A helical minibinder for a nuclear transport factor 2 family protein

The chemical problem at this site was how to cover a small nonpolar patch surrounded by charges. The target, a nuclear transport factor 2 family protein from Sphingomonadales, offered valine and alanines on a helix, with lysines, arginines and acidic residues nearby. Burying such a patch releases water, but a charge buried along with it needs a partner. Every structure and binding outcome here came from computation, and nothing was measured.

Target sequence: MPKQCTEVNLADWEDRIKRLEDAEAIRNLIASYGPAADRGDAKTVSEIWWKDGAYDVGGFGVSKGRVEIAALITGDTHRQLMAKGCAHILSPHEIDLEGDRATATGYSTVFRKSDSEYEAWRVSFNEWIFEKREDEWRAVLRVNRPVDGKGGLNEH

Starting binder, 66 residues: SGLEEMAEEVDEMIEDTEDEMIDLLDEMLRSKDPEEKAELRKEFDELAAINKELRAMLRYLESQMS

In silico complex, binder last:
């Protein structure tokens, strides 16, 4: 009885540890976006997504694939933010993990330096889809919508 | 199979090409010389054209395996 019970407990513990590791990997990916974007590290930003992933930025369009996602970081809008000083702050996200697929939701705020103050330039709600492939997690979709009282985003 | 091996090789070429395109974007961001930026953009556009052909080739190879 102890050996049979130990084998069942080990399998359960391994699954629980795997789920914790999966959630931690996803949290690290989300957390890495802001600092990478703010330092102009387009390569690190693009690697948050799988090569077939997409980033839909409300008001700016859909970037499909890593090249287009990297181009968001090197583009004029983002360069102007970096020139003034900016911080993309991503809140902790709620993660719903289902095997090799996960969804995550949470807010992001872009703070921009304005003289002696920092202003909230853009406040958004984010919905992510992640997939695990070859034992690695990366995003397949991120949808970022501004919180502005239009387009149904007030229904959070 | 041979088709699967060719598809994997084309996929690797796509990844390498896109990595180089991203490196060029980083270089353009860091450059302070408009003429250097223009040269980097030209290289980027040339790689983008090659990448388009590689992606078309991958789609063709994948269609032959189904």
């Amino acid at each position: 009885m102890p050996k049979q019970c130990t084998e069942v407990n080990l399998a359960d513990w391994e699954d629980r540890i795997k789920r914790l590791e999966d959630a931690e990997a996803i949290r690290n990916l989300i957390a890495s976006y802001g600092p990478a974007a703010d330092r102009g590290d387009a390569k690190t930003v693009s690697e948050i997504w799988w090569k077939d992933g997409a980033y839909d930025v409300g008001g700016f369009g859909v970037s499909k694939g890593r090249v287009e996602i990297a181009a968001l970081i090197t583009g004029d809008t983002h360069r102007q933010l970096m020139a003034k000083g900016c911080a993309h702050i991503l809140s902790p996200h709620e993660i719903d993990l289902e095997g090799d697929r996960a969804t995550a939701t949470g807010y992001s705020t872009v703070f921009r330096k304005s003289d002696s103050e920092y202003e909230a330039w853009r406040v958004s709600f984010n919905e992510w889809i992640f997939e695990k492939r070859e034992d690695e997690w990366r995003a397949v979709l991120r949808v970022n919508r501004p919180v502005d009282g239009k387009g149904g985003l007030n229904e959070h | 199979s041979g088709l699967e091996e060719m598809a994997e090789e084309v996929d690797e070429m796509i990844e390498d090409t896109e990595d180089e395109m991203i490196d060029l974007l980083d270089e353009m961001l860091r450059s302070k010389d408009p003429e250097e930026k223009a040269e980097l953009r030209k290289e980027f556009d040339e790689l983008a054209a090659i990448n388009k052909e590689l992606r078309a080739m991958l789609r063709y190879l994948e269609s032959q395996m189904s």

In the starting model, the binder's first helix laid E18, M21, I22, L25 and L29 across a surface that included target V67, A70, A71 and T74, while F44 reached in from its second helix. A script chose the mutations, and each round was compared with the parent, the best design up to that point. Mutated positions always refer to the binder.

Round 1. We began with D to R at position 26 and R to E at position 55. D26, on the first helix, had grazed target G40 and T74, and R55, on the second, had grazed target K51. With these mutations, the binder was predicted to bind far less readily, and the parent stayed. No reliable pose emerged. An arginine may have been unwelcome near target K43, but either charge reversal could have been responsible.

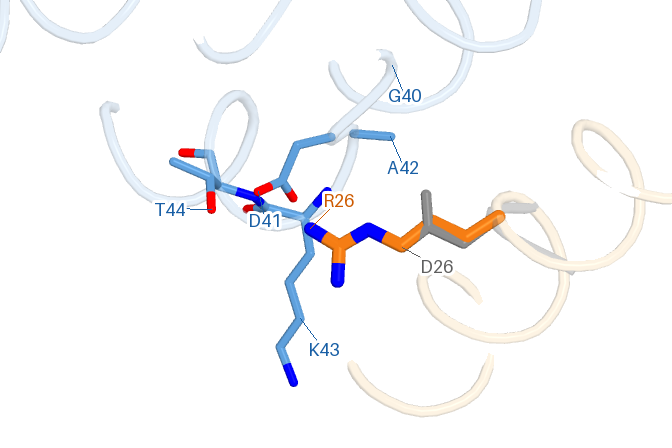
D to R at position 26, laid onto the parent's pose near target G40, D41, A42 and K43, with the old side chain gray, the new one orange and target residues blue. Each close-up shows one of several predicted models, with close polar atoms joined by dashes; the text counts only contacts that most of the models share.

Round 2. Next came E to V at position 18 and F to Y at position 44, both of which had rested against target V67. Under this pair, the modelled interface became much weaker, and we kept the parent. The binder could not be placed with confidence. Valine is a poor helix former and tyrosine brings a hydroxyl that needs a partner, so each offered a possible explanation.

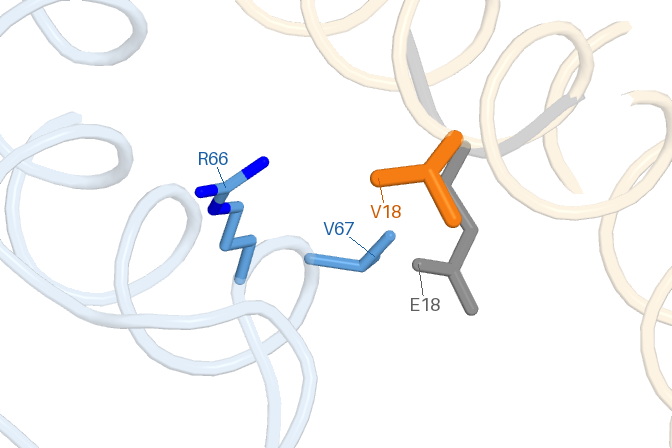
E to V at position 18, laid onto the parent's pose beside target R66 and V67.

Round 3. This round combined D to R at position 11 with E to M at position 18. D11 had formed a salt bridge with target K51, and E18 had touched target V67. Our calculations indicated that the pair strongly disfavored complex formation, so it was dropped. There was no dependable pose to inspect, but removing two acids from a helix facing target K51 and R66 plausibly spoiled the charge match.

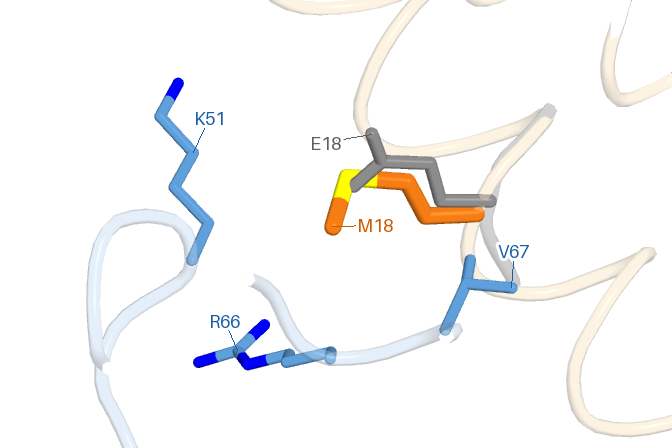
E to M at position 18, laid onto the parent's pose near target K51, R66 and V67.

Round 4. The mutations were E to R at position 15 and L to R at position 25. E15 had brushed target K51, while L25 had covered target A70, A71 and T74. Carrying both arginines, the binder was expected to bind much less readily, and the parent remained. Its position on the target became uncertain. Two alanines offer a charged side chain no partner, and R15 may also have repelled the target lysine.

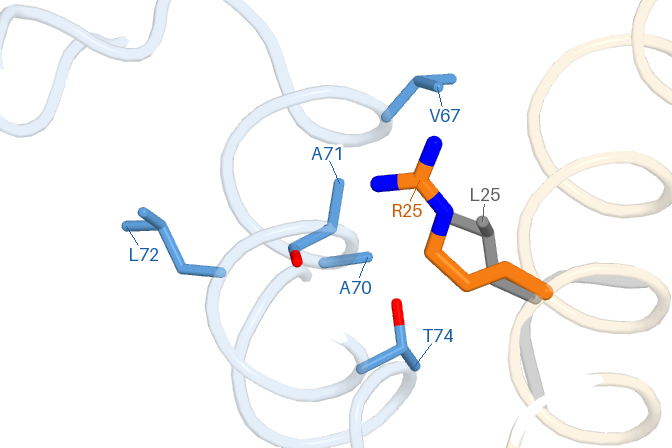
L to R at position 25, laid onto the parent's pose near target A70, A71 and T74.

Round 5. Here we had a single mutation, R to W at position 55, where the arginine had made only glancing contact with target K51. Under it, the predicted interface became stronger, and the variant became the parent. W55 packed against that lysine, and binder D19 gained a salt bridge with target R66. The likely reason was that a broad aromatic ring could shelter the lysine's hydrocarbon stem without opposing its charge.

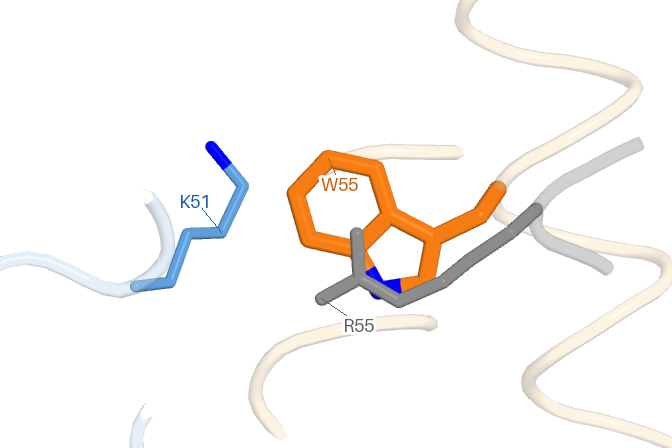
R to W at position 55, beside target K51.

Round 6. Staying on the second helix, we came to F to D at position 44 and L to M at position 58. F44 had leaned on target V67, and L58 had just reached target K51. The calculations indicated that these mutations disfavored complex formation, and neither was kept. Neither new residue held a steady target contact. Losing the ring beside the valine seemed the likelier cost, although it was not tested alone.

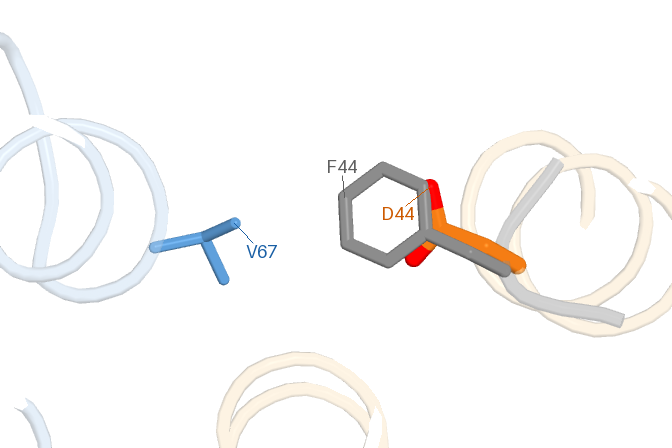
F to D at position 44, near target V67.

Round 7. Then came D to E at position 26 and E to S at position 39. D26 had skimmed target G40, and E39, on the second helix, had no steady target contact. So mutated, the binder was predicted to bind more readily, and both mutations went forward. E26 packed on target A42 and hydrogen-bonded to the backbone of target A42 and K43, despite lying near the like charge of target D41. S39 still made no steady contact. The extra methylene probably brought the carboxylate within reach of the backbone, though an indirect contribution from S39 remained possible.

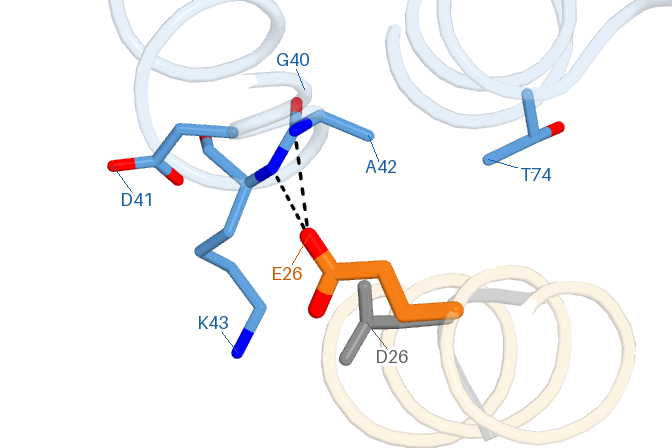
D to E at position 26, near target G40, D41, A42 and K43.

Round 8. This round paired D to P at position 23 with L to A at position 25. D23 had formed a salt bridge with target K43, and L25 had sat on target A70 and A71. Under these mutations, the computed interface became far weaker, and the parent stood. No trustworthy pose was found. Proline tends to break a helix, and alanine would leave space where leucine had been, so either could have unseated the binder.

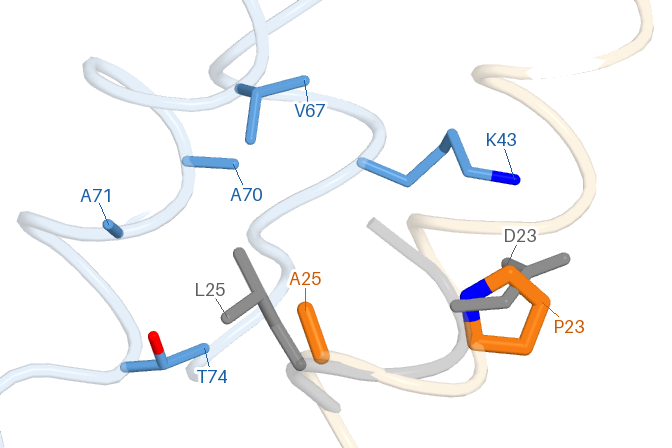
L to A at position 25 and D to P at position 23, laid onto the parent's pose near target K43, A70 and A71.

Round 9. We turned to E to D at position 18 and S to Q at position 66. E18 had packed against target V67, while S66, at the binder's end, had no lasting target contact. Our calculations indicated that the pair was roughly neutral toward complex formation, so the parent was unchanged. D18 still touched the valine, and Q66 found no partner. The shorter acid apparently served about as well as the longer one.

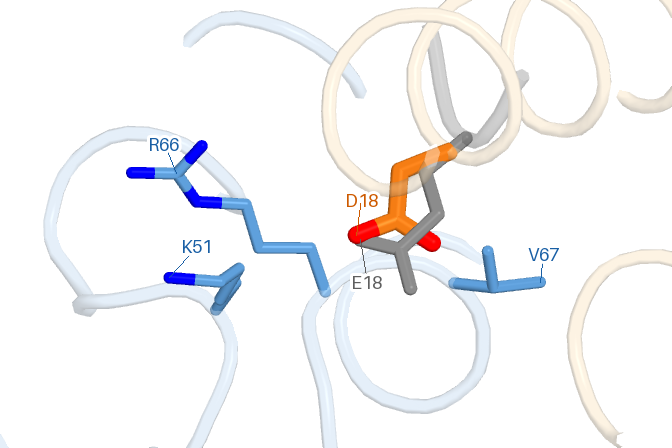
E to D at position 18, near target K51, R66 and V67.

Round 10. E to D at position 18 returned, now with L to M at position 29, where the leucine had lain against target T74 and R79. With this pair, the binder was expected to bind more readily, and it became the parent. Both new residues kept their predecessors' partners. Binder D11 added packing on target K51, while binder K37 came near the like charge of target R79. Given round 9, the flexible methionine was the likelier source of the gain, but the contacts did not explain it.

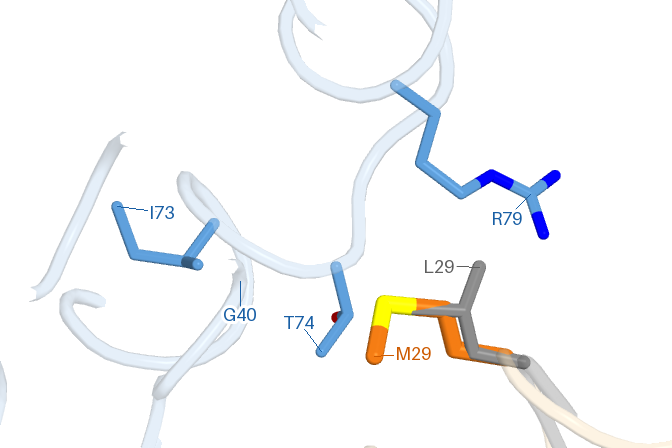
L to M at position 29, near target T74 and R79.

Round 11. Next were E to Y at position 26 and R to K at position 59. E26 had hydrogen-bonded to the backbone of target A42 and K43, and R59 had no steady target contact. Under the pair, the modelled interface became weaker, and both mutations were set aside. Y26 kept those bonds and the packing on target A42, and it removed the like-charge pairing with target D41. The salt bridge to target K43 moved from binder D23 to D19. These contacts gave no clear reason for the decline, though a neutral hydroxyl may suit this backbone less than a carboxylate.

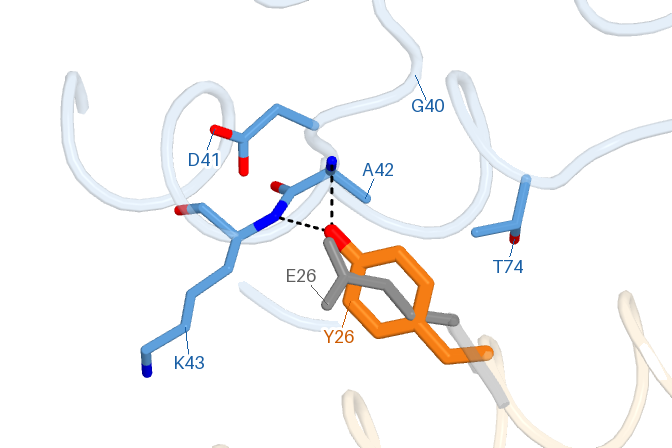
E to Y at position 26, near target D41, A42 and K43.

Round 12. The mutations were D to G at position 11 and E to D at position 15. D11 had packed on target K51 and formed a salt bridge with it, while E15 had paired with target R66. The calculations indicated that this combination favored complex formation, making it the new parent. G11 scarcely reached the lysine, and D15 took over the salt bridge. Perhaps the lysine was better served from one helical turn along, but the two mutations could not be credited separately.

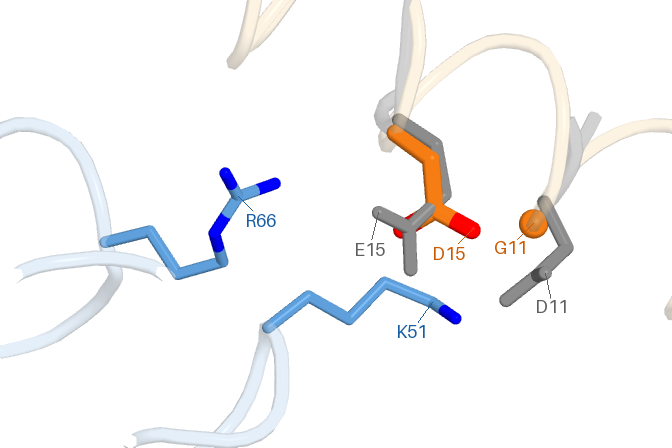
E to D at position 15 and D to G at position 11, near target K51 and R66.

Round 13. We then had D to W at position 18 and W to Q at position 55. D18 had touched target V67, and W55 had rested on target K51 and D52. Bearing these mutations, the binder was predicted to bind far less readily, and the parent was retained. The model settled on no convincing pose. Tryptophan may have been too large at position 18, while glutamine gave up the ring that had helped in round 5.

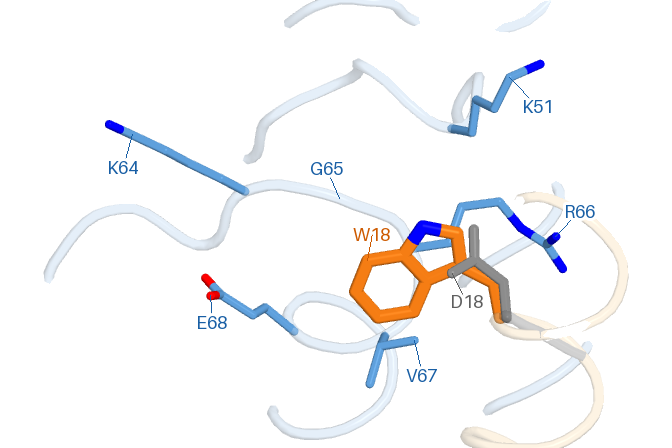
D to W at position 18, laid onto the parent's pose near target K51, R66 and V67.

Round 14. This round brought D to E at position 18 and M to F at position 21, both in contact with target V67. Under them, the predicted interface became much weaker, and neither was kept. The binder shifted, with F21 packing on target R66 and V67 and E18 only grazing target K51 and V67. Binder L25 and M29 found new contacts, but I14 lost target K51, and D19 and I22 lost target R66. Since earlier parents had carried E18, the rigid ring was the likelier cause.

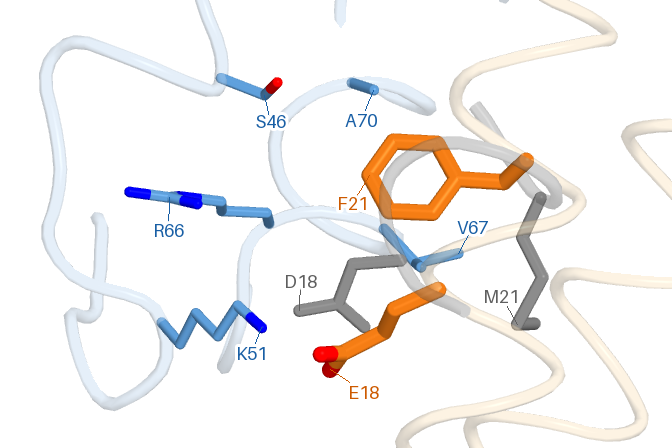
M to F at position 21 and D to E at position 18, near target K51, R66 and V67.

Round 15. The sole mutation was N to Y at position 51 on the binder's second helix, where the asparagine had no steady target contact. Our calculations indicated that it disfavored complex formation, and the parent stayed. Y51 reached target V67, but binder D18 lost its contact there, and binder D19 came near the like charge of target E47. The ring seemed to compete for a valine that was already well covered.

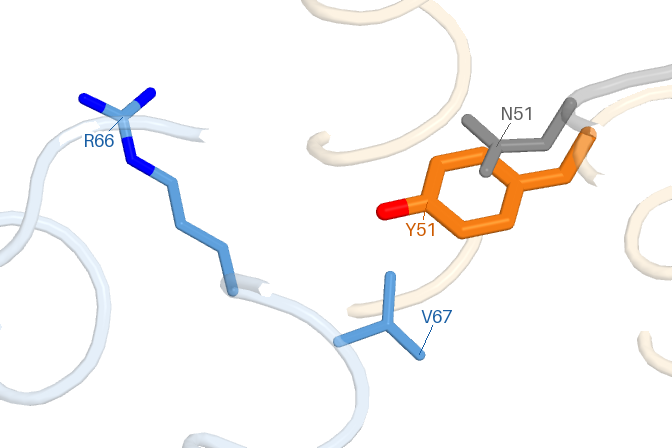
N to Y at position 51, near target R66 and V67.

Round 16. Next came L to V at position 25 and E to A at position 26. L25 had covered target A70 and A71, and E26 had engaged the backbone of target A42 and K43. With both shortened, the binder was expected to bind much less readily, and we kept the parent. No pose could be assigned reliably. Valine has less reach than leucine and the alanine side chain cannot hydrogen-bond, so two neighboring anchors may have loosened together.

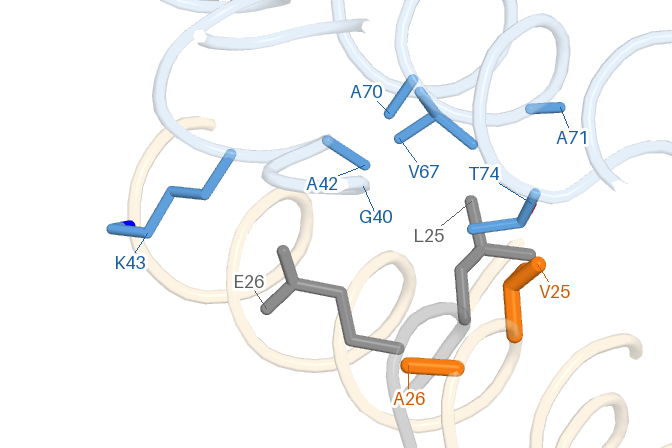
E to A at position 26 and L to V at position 25, near target A42, K43, A70 and A71.

Round 17. Here the mutations were G to D at position 11 and E to Q at position 26. G11 had lightly touched target K51, and E26 had bonded to the backbone of both target A42 and K43. Under this pair, the computed interface became weaker, and it was discarded. D11 regained its salt bridge to target K51. Q26 removed the like-charge pairing with target D41 and kept its contacts with target A42, but lost the bond to target K43. As in round 11, the carboxylate may have been worth its awkward neighbor, although D11 could have shared the blame.

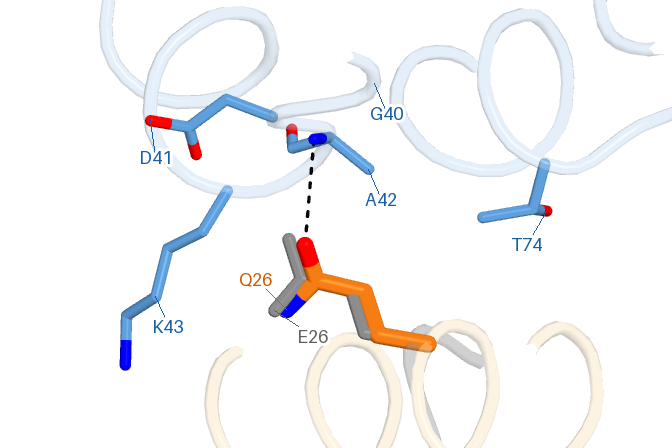
E to Q at position 26, near target D41, A42 and K43.

Round 18. We moved to L to S at position 25 and F to V at position 44. L25 had packed on target A70 and A71, and F44 on target V67. The calculations indicated that the pair strongly disfavored complex formation, leaving the parent in place. Neither smaller residue kept a steady target contact, and binder D19 lost its salt bridge with target R66 and approached target E47. Uncovering the nonpolar patch in two places was the probable reason.

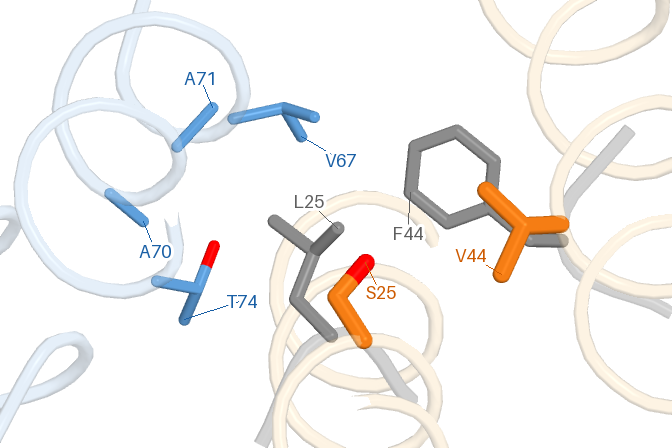
L to S at position 25 and F to V at position 44, near target V67, A70 and A71.

Round 19. This round combined G to L at position 11 with D to S at position 15. G11 had grazed target K51, and D15 had formed a salt bridge with it. Carrying these mutations, the binder was predicted to bind far less readily, and the parent held. L11 hardly touched the lysine, and S15 packed on it without a salt bridge. Binder I14 lost that lysine too, while binder D19 and D23 lost their bridges to target R66 and K43, and D19 neared target E47. Removing the acid may have unsettled the whole row of charge pairs, though leucine's bulk could have contributed.

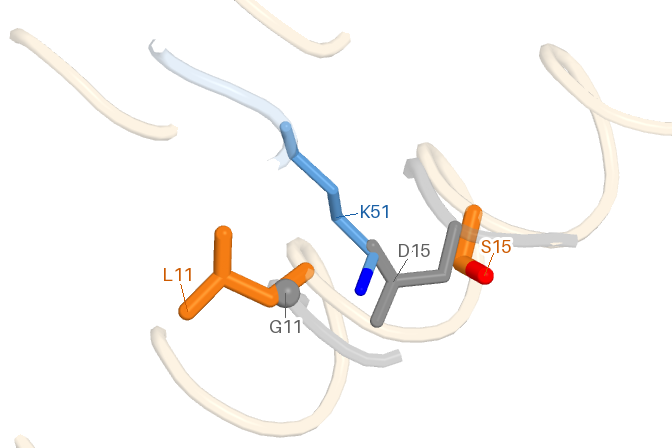
D to S at position 15 and G to L at position 11, beside target K51.

The best design overall was the one from round 12. It carried G11, D15, D18, E26, M29, S39 and W55, had a confidently modelled interface, and was predicted to bind far better than the starting binder.

Final binder: SGLEEMAEEVGEMIDDTDDEMIDLLEEMMRSKDPEEKASLRKEFDELAAINKELWAMLRYLESQMS

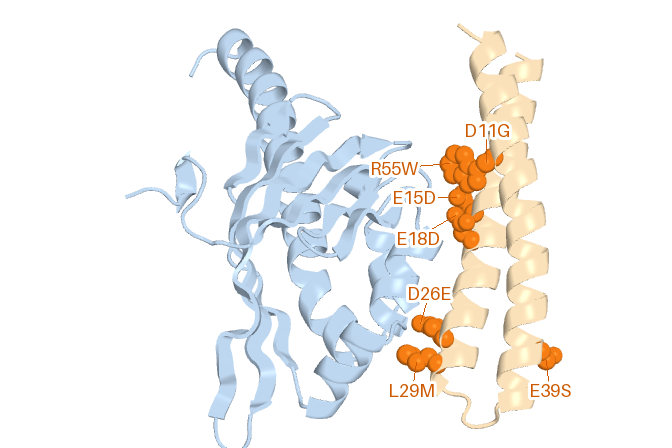
The whole final complex, with the target pale blue, the binder pale orange and the side chains that differ from the start as orange spheres.

So what did this target want? At the center, the predictions favored nonpolar side chains of the appropriate size: binder M21 and F44 on target V67, I22 across target K43, R66, V67 and A70, and L25 on target A70 and A71. Further along, they favored M29 against target T74 and R79. Around this core, they favored acids, with binder D15, D19 and D23 paired to target K51, R66 and K43, respectively. They also favored a small acid at position 18, a glutamate at position 26 reaching the backbone of target A42 and K43, and a tryptophan at position 55 against target K51 and D52.

The predictions went against variants that put arginine on the binding face of the first helix or proline within it, shrank L25 or F44, replaced E26 with a neutral residue, or crowded target V67 with new rings at positions 18, 21 or 51. Most mutations came in pairs, so these preferences were partly inferred, and only W55 and Y51 were judged alone.